# Designing a minibinder against an archaeal thioredoxin family protein

Our target was a thioredoxin family protein from Euryarchaeota, possibly a single domain of the full protein. The site lay beside its cysteine-containing loop and consisted mostly of loops, bordered by a short helix and a strand.

Target sequence: MAIKVINFYQEGCMGCEEQAPILHEVEQNLGITIEEIDAVKNPHYIKEYNLRVTPTTLVIEDDRVRERMEGLVHREDLETAIRRHLPRPLPG

Starting binder, 70 residues: VKKKTKAEIIEEAKKLAAELAEKYGDTDIEEVSPDILTFRFKDGVFTLYYDGDDFYFLFDPPLYEKLKQQ

The binder met this site mainly with its strands. Its Leu58 sat among the target's Gln10, Ile46 and Leu51 to Thr54, and the backbone of its Phe59 hydrogen-bonded with the target's Arg52 and Thr54. On one side, binder Tyr49, Asp51 and Tyr56 faced the target helix carrying Pro43, Ile46 and Lys47. On the other, binder Arg40, Val45 and Asp60 met the loop from Gln10 to Met14.

Every structure and binding change here is a computational prediction, not an experimental observation. All substitutions were in the binder, and each mutant was compared with its parent, the best design up to that point.

## V45E and Y56W

With V45E and Y56W, predicted binding was weaker. In the third strand, Val45 had rested against the target's Gln10, Gly12 and Cys13, and glutamate lost touch with the cysteine. In the fourth, Trp56 kept the contacts with Ile46 and Lys47 and added Asn50. Binder Leu58 and Asp60 also lost hydrogen bonds to Gln10 and Met14, so perhaps the fit along that loop was disturbed.

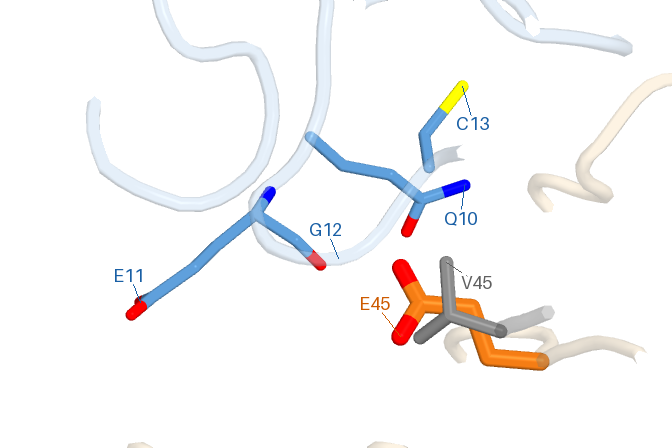
V45E beside target Gln10 to Cys13, with the old side chain gray, the new one orange and target residues blue. Each close-up shows one of several predicted models, with close polar atoms joined by dashes; the description keeps to bonds found in a majority of the models.

## F59L

F59L on its own weakened predicted binding. Leucine kept the backbone hydrogen bonds to the target's Arg52 and Thr54, and binder Pro61 even gained a contact with Val53. The contacts did not explain the loss, though the aromatic ring may have helped hold this strand in shape.

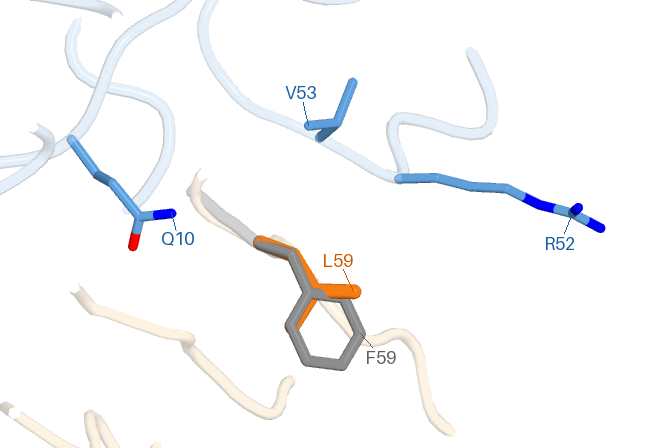
F59L near target Gln10, Arg52 and Val53.

## Y49R and F59K

Pairing Y49R with F59K also gave weaker predicted binding. Arg49 stayed against the target's Pro43 and Ile46, adding a hydrogen bond to the Pro43 backbone, and Lys59 kept the backbone bonds. But the binder's second helix shifted its contacts: Pro61 traded Thr54 and Pro55 for Val53, which Tyr64 lost. Either change from aromatic to charged could have been responsible.

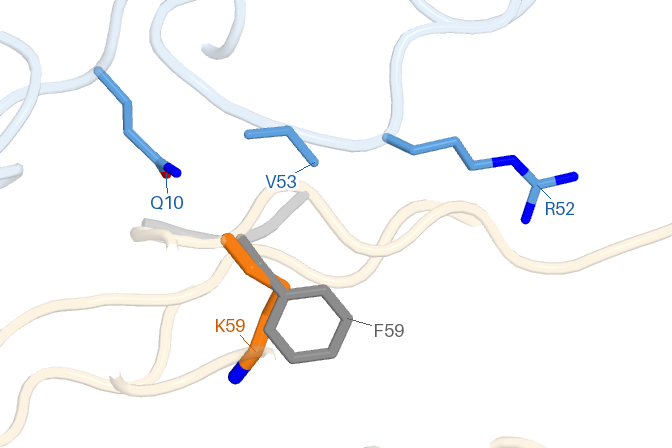
F59K near target Gln10, Arg52 and Val53.

## F59Y and D60S

Predicted binding was essentially unchanged by F59Y and D60S, so the parent stayed. Tyr59 preserved both an aromatic ring and the backbone bonds. Ser60 still touched the target's Cys13 but lacked the aspartate's hydrogen bond to the Met14 backbone, which suggested that this bond was dispensable.

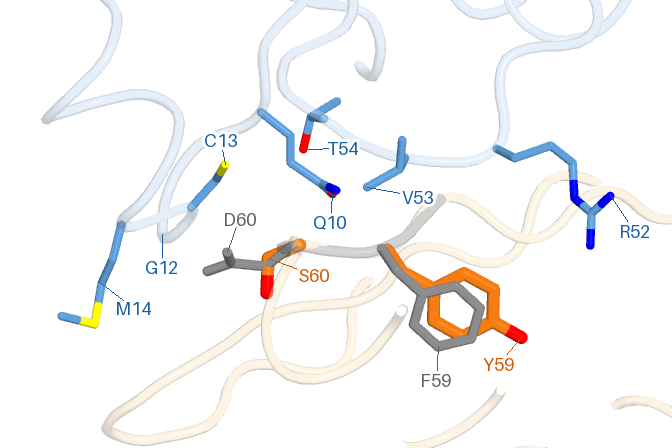
D60S and F59Y with target Gln10, Gly12 to Met14 and Arg52 to Thr54.

## R40A and G44Y

The mutant carrying R40A and G44Y was predicted to bind more weakly. Alanine in the second strand could not replace the arginine's hydrogen bond to the backbone of target Glu11. Gly44 had only grazed Gly12 and Met14, and tyrosine found no lasting contact there, so the added bulk apparently offered no compensation.

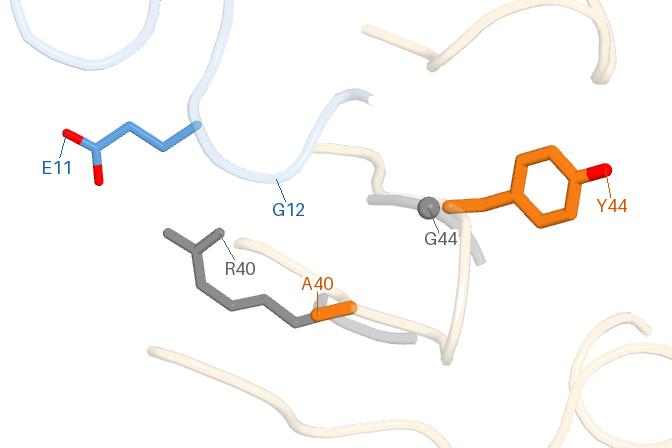
R40A and G44Y near target Glu11 and Gly12.

## D60S and P61K

With D60S and P61K, predicted binding became stronger. Ser60 again kept Cys13 and gave up the Met14 bond. Pro61 had leaned on the target's Thr54, Pro55 and Gly71. Lys61 lay against Val53 and Gly71, made a backbone-to-backbone hydrogen bond with Thr54, and bonded to the Glu70 backbone. Meanwhile, binder Arg40 exchanged its backbone bond to Glu11 for a salt bridge.

Proline has no backbone NH to donate, so replacing it plausibly extended the pairing between the chains, although P61K was not tested alone. We carried both substitutions forward in the new parent.

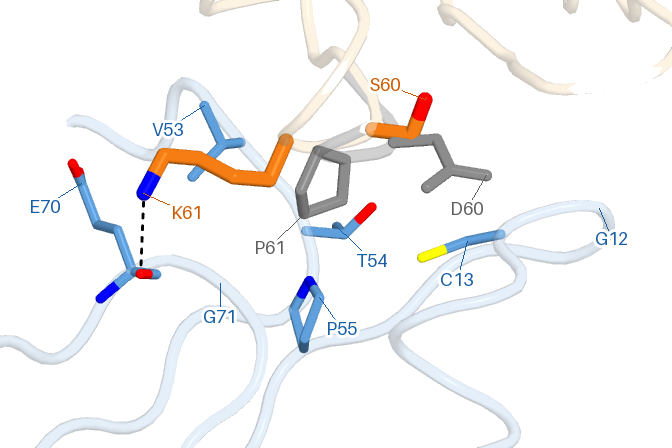
P61K and D60S with target Gly12, Cys13, Val53 to Pro55, Glu70 and Gly71.

## F46L and Y56E

Against this parent, F46L with Y56E made predicted binding weaker. Leu46 lost the phenylalanine's faint contact with target Gln10. Glu56 stayed against Ile46 and Lys47 and added a salt bridge to Arg52, while binder Arg40 regained its Glu11 backbone bond. Those polar gains may not have repaid the loss of aromatic packing.

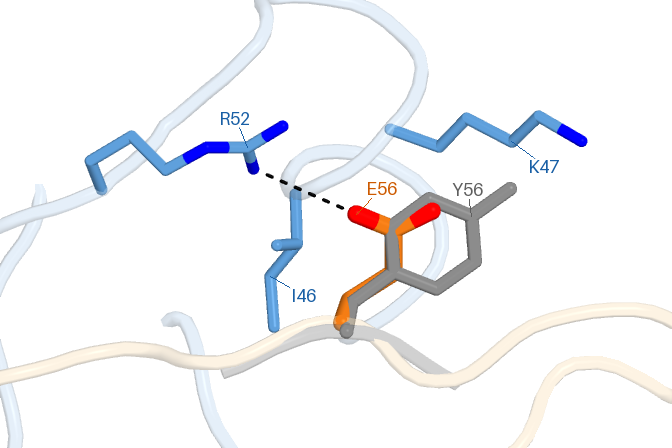
Y56E with target Ile46, Lys47 and Arg52.

## D51S and F59V

Predicted binding weakened with D51S and F59V. Serine gave up the salt bridge that Asp51 had made with the target's Lys47. Val59 kept the backbone bonds but had no ring, so either substitution offered a plausible cause.

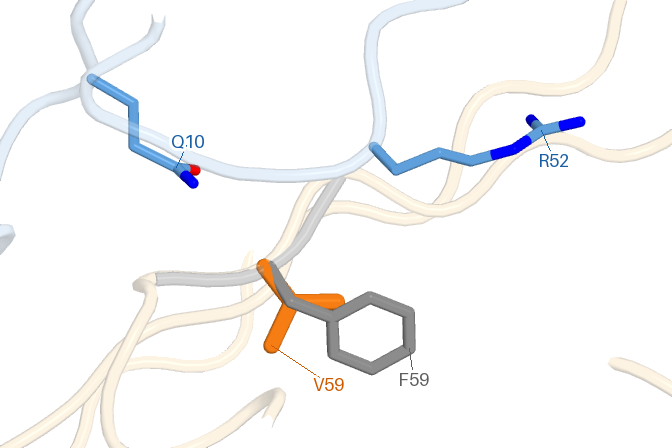
F59V near target Gln10 and Arg52.

## F46L and Y64S

Combining F46L with Y64S left predicted binding far weaker. Leu46 again lost Gln10. In the second helix, Tyr64 had covered the target's Val53, which serine could hardly reach. Binder Lys61 lost its Glu70 bond, though Arg40 recovered its Glu11 backbone bond. Uncovering the hydrophobic valine probably contributed, perhaps along with poorer packing around position 46.

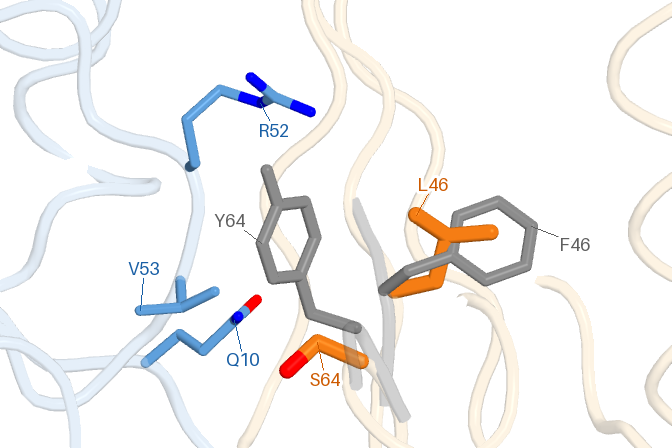
Y64S and F46L near target Gln10, Arg52 and Val53.

## D51W

The single substitution D51W gave weaker predicted binding. Tryptophan lay against the target's Lys47 but could not form the aspartate's salt bridge. Charge pairing seemed to be worth more here than a large contact surface.

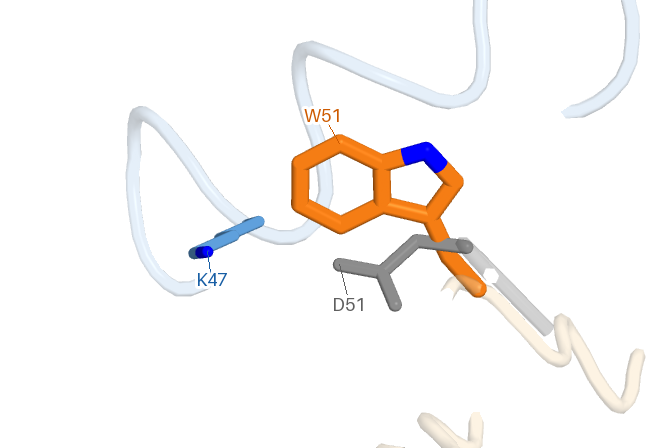
D51W beside target Lys47.

## Y50F

Y50F strengthened predicted binding. Neither ring at this third-strand position made lasting contact with the target. Elsewhere, binder Arg40 now lay against Glu11 and bonded to its backbone as well as forming the salt bridge. Removing the hydroxyl may have improved the binder's own packing, but the link was unclear. This mutant became the parent, keeping Ser60 and Lys61.

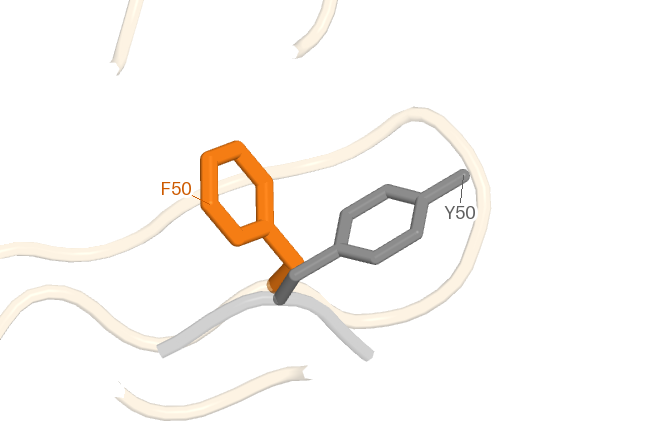
Y50F, with no target residue close enough to be drawn.

## K15E

K15E made no appreciable difference to predicted binding, and we kept the parent. This first-helix position lay away from the target with either side chain, which probably explained why reversing its charge was tolerated.

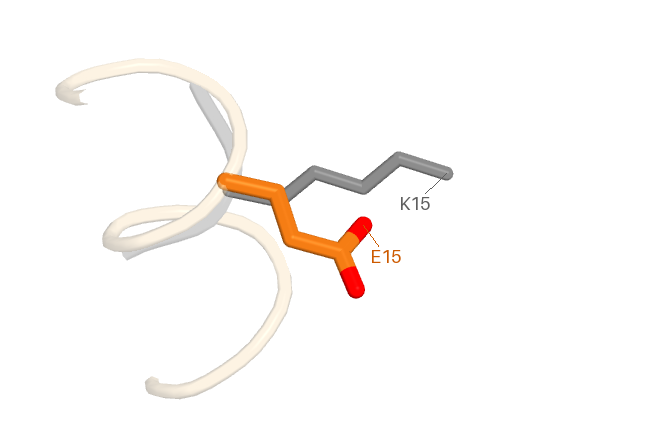
K15E, with no target residue near enough to show.

## T47A and Y56E

For T47A with Y56E, predicted binding was weaker. Thr47 had hydrogen-bonded to the target's Gln10 and rested on Val40, whereas alanine only brushed them. Glu56 kept Ile46 but lost Lys47, and binder Arg40 lost its Glu11 backbone bond. New contacts from binder Ile36 and Thr38 to Val40, and a salt bridge from binder Asp54 to Lys47, apparently did not make up the difference.

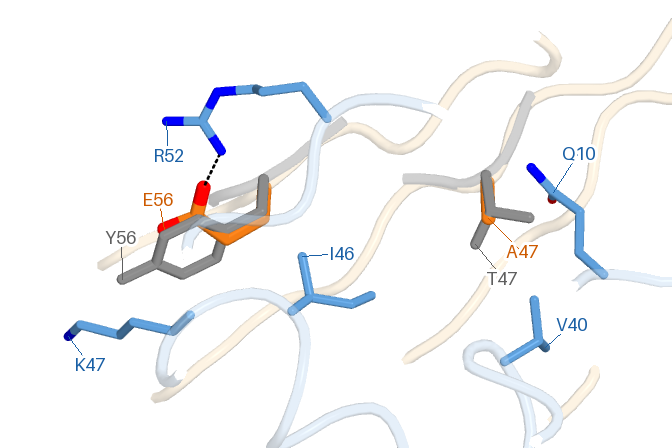
Y56E and T47A with target Gln10, Val40, Ile46, Lys47 and Arg52.

## K4L and Y49W

K4L and Y49W left predicted binding about where it was, and neither was kept. Position 4, in a loop, stayed clear of the target. Trp49 retained the target's Pro43 and Ile46 and spread onto His44 and Lys47, suggesting room for a larger ring but little reward for it.

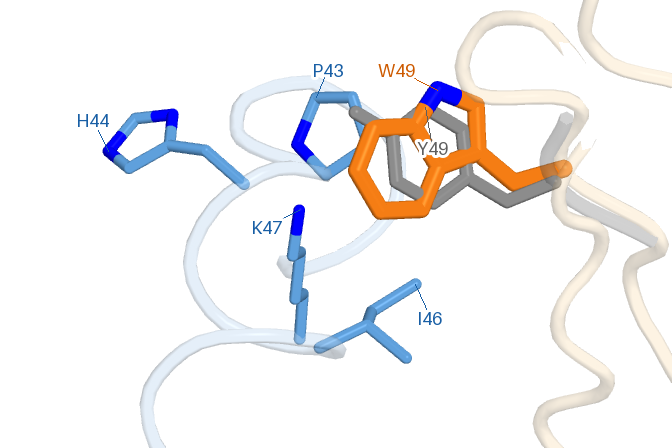
Y49W against target Pro43, His44, Ile46 and Lys47.

## R40W and K61E

Predicted binding was much weaker with R40W and K61E. Trp40 touched the target's Glu11 and Gly12 but lost the arginine's salt bridge and hydrogen bond. Glu61 kept the Thr54 backbone bond and the Gly71 contact, lost Val53, and bonded to the backbone of Leu72 instead of Glu70. Both substitutions removed a positive charge near a target glutamate, which may have been costly.

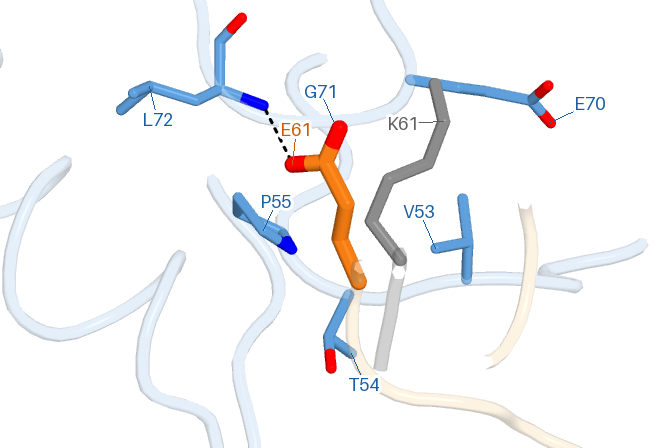
K61E with target Val53 to Pro55 and Glu70 to Leu72.

## F46R and F57W

F46R together with F57W produced far weaker predicted binding. The contacts explained little: before and after, position 46 only grazed the target's Gln10, and position 57 its Leu51 and Arg52. Binder Lys61 did lose its Glu70 bond. These phenylalanines may have supported the binder's sheet from within, where a charge or a bulkier ring would fit poorly.

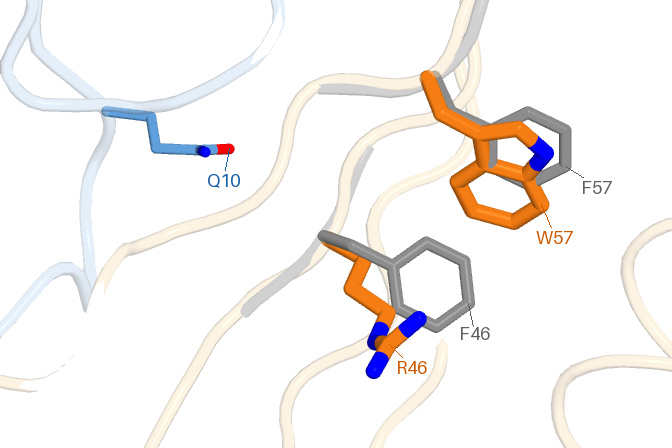
F57W and F46R near target Gln10.

## E19P

With E19P, predicted binding held roughly steady, and the parent remained. Neither residue at this first-helix position engaged the target. Binder Asp43 picked up a contact with Met14, while Arg40 lay less closely against Glu11. Proline usually strains a helix, so this was no reason to adopt it.

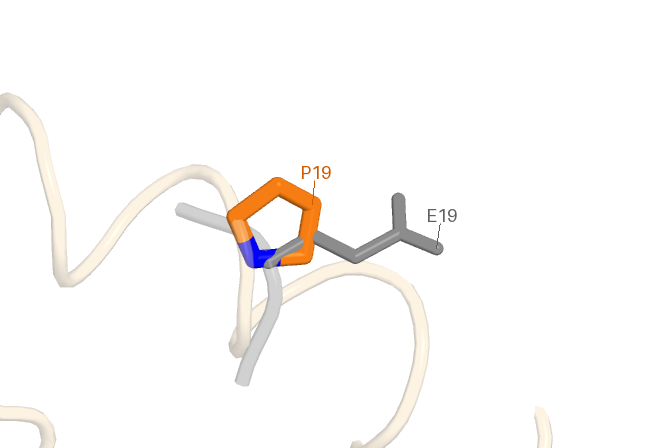
E19P, with no target residue within drawing range.

## D43S and Y64Q

D43S and Y64Q weakened predicted binding. Loop position 43 had no lasting target contact as either aspartate or serine. Gln64 still reached the target's Val53, but binder Lys61 lost its Glu70 bond and Arg40 lost its packing against Glu11. As with serine at 64, a polar side chain may have been a poor stand-in for the ring.

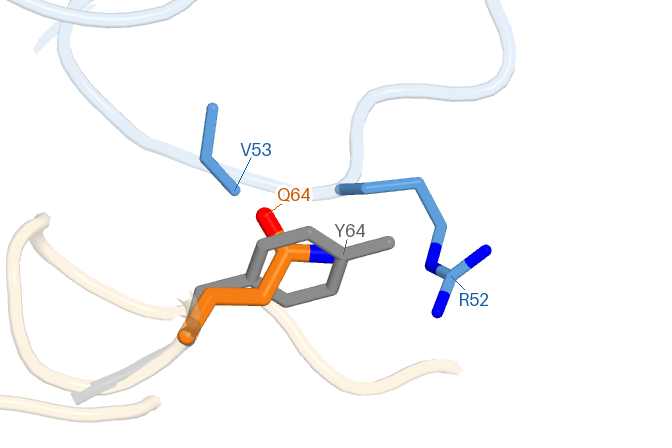
Y64Q near target Arg52 and Val53.

## V32T and L58Y

The V32T and L58Y mutant was predicted to bind far more weakly. In the first strand, threonine retained only a trace of the valine's contact with target Val40. Tyr58 kept all the leucine's partners, added Ala39 and hydrogen-bonded to Thr54. Those gains did not explain the outcome; the ring may have crowded the pocket, or the loosened Val40 contact may have mattered.

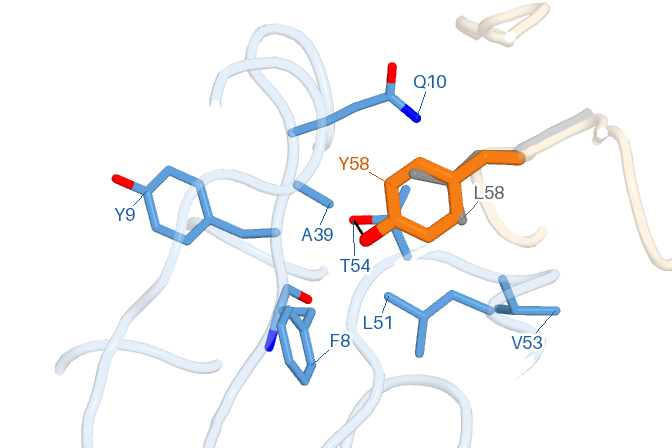
L58Y among target Phe8 to Gln10, Ala39, Leu51, Val53 and Thr54.

## The resulting design

The best design carried Y50F, D60S and P61K. Its predicted binding was far stronger than that of the starting binder, and its interface was modelled with confidence.

Final sequence: VKKKTKAEIIEEAKKLAAELAEKYGDTDIEEVSPDILTFRFKDGVFTLYFDGDDFYFLFSKPLYEKLKQQ

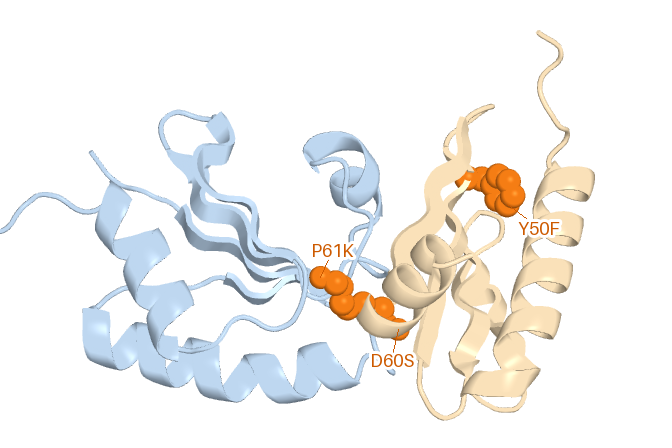
The whole final complex, with the target pale blue, the binder pale orange and side chains that differ from the start as orange spheres.

## What this target wants

The predictions favored a binder strand paired with the backbone of the target's Arg52 and Thr54, with leucine at binder position 58 and an aromatic residue at 59. The preferred design continued with serine at 60 and lysine at 61, which extended the backbone pairing and reached Glu70, and with Tyr64 over the target's Val53.

Around that center, they favored aromatic rings at binder positions 49 and 56 against the target helix, and aspartate at 51 opposite Lys47. Arginine at 40 suited the target's Glu11, threonine at 47 its Gln10, and valines at 32 and 45 its Val40 and Cys13. Phenylalanines at 46, 50 and 57 were preferred despite little or no target contact. Many of these preferences came from paired substitutions and remained tentative.

The predictions argued against breaking those charge pairs, replacing interface rings with small or charged side chains, and adding bulk simply for more contact. Several mutants gained contacts and were still predicted to bind more weakly.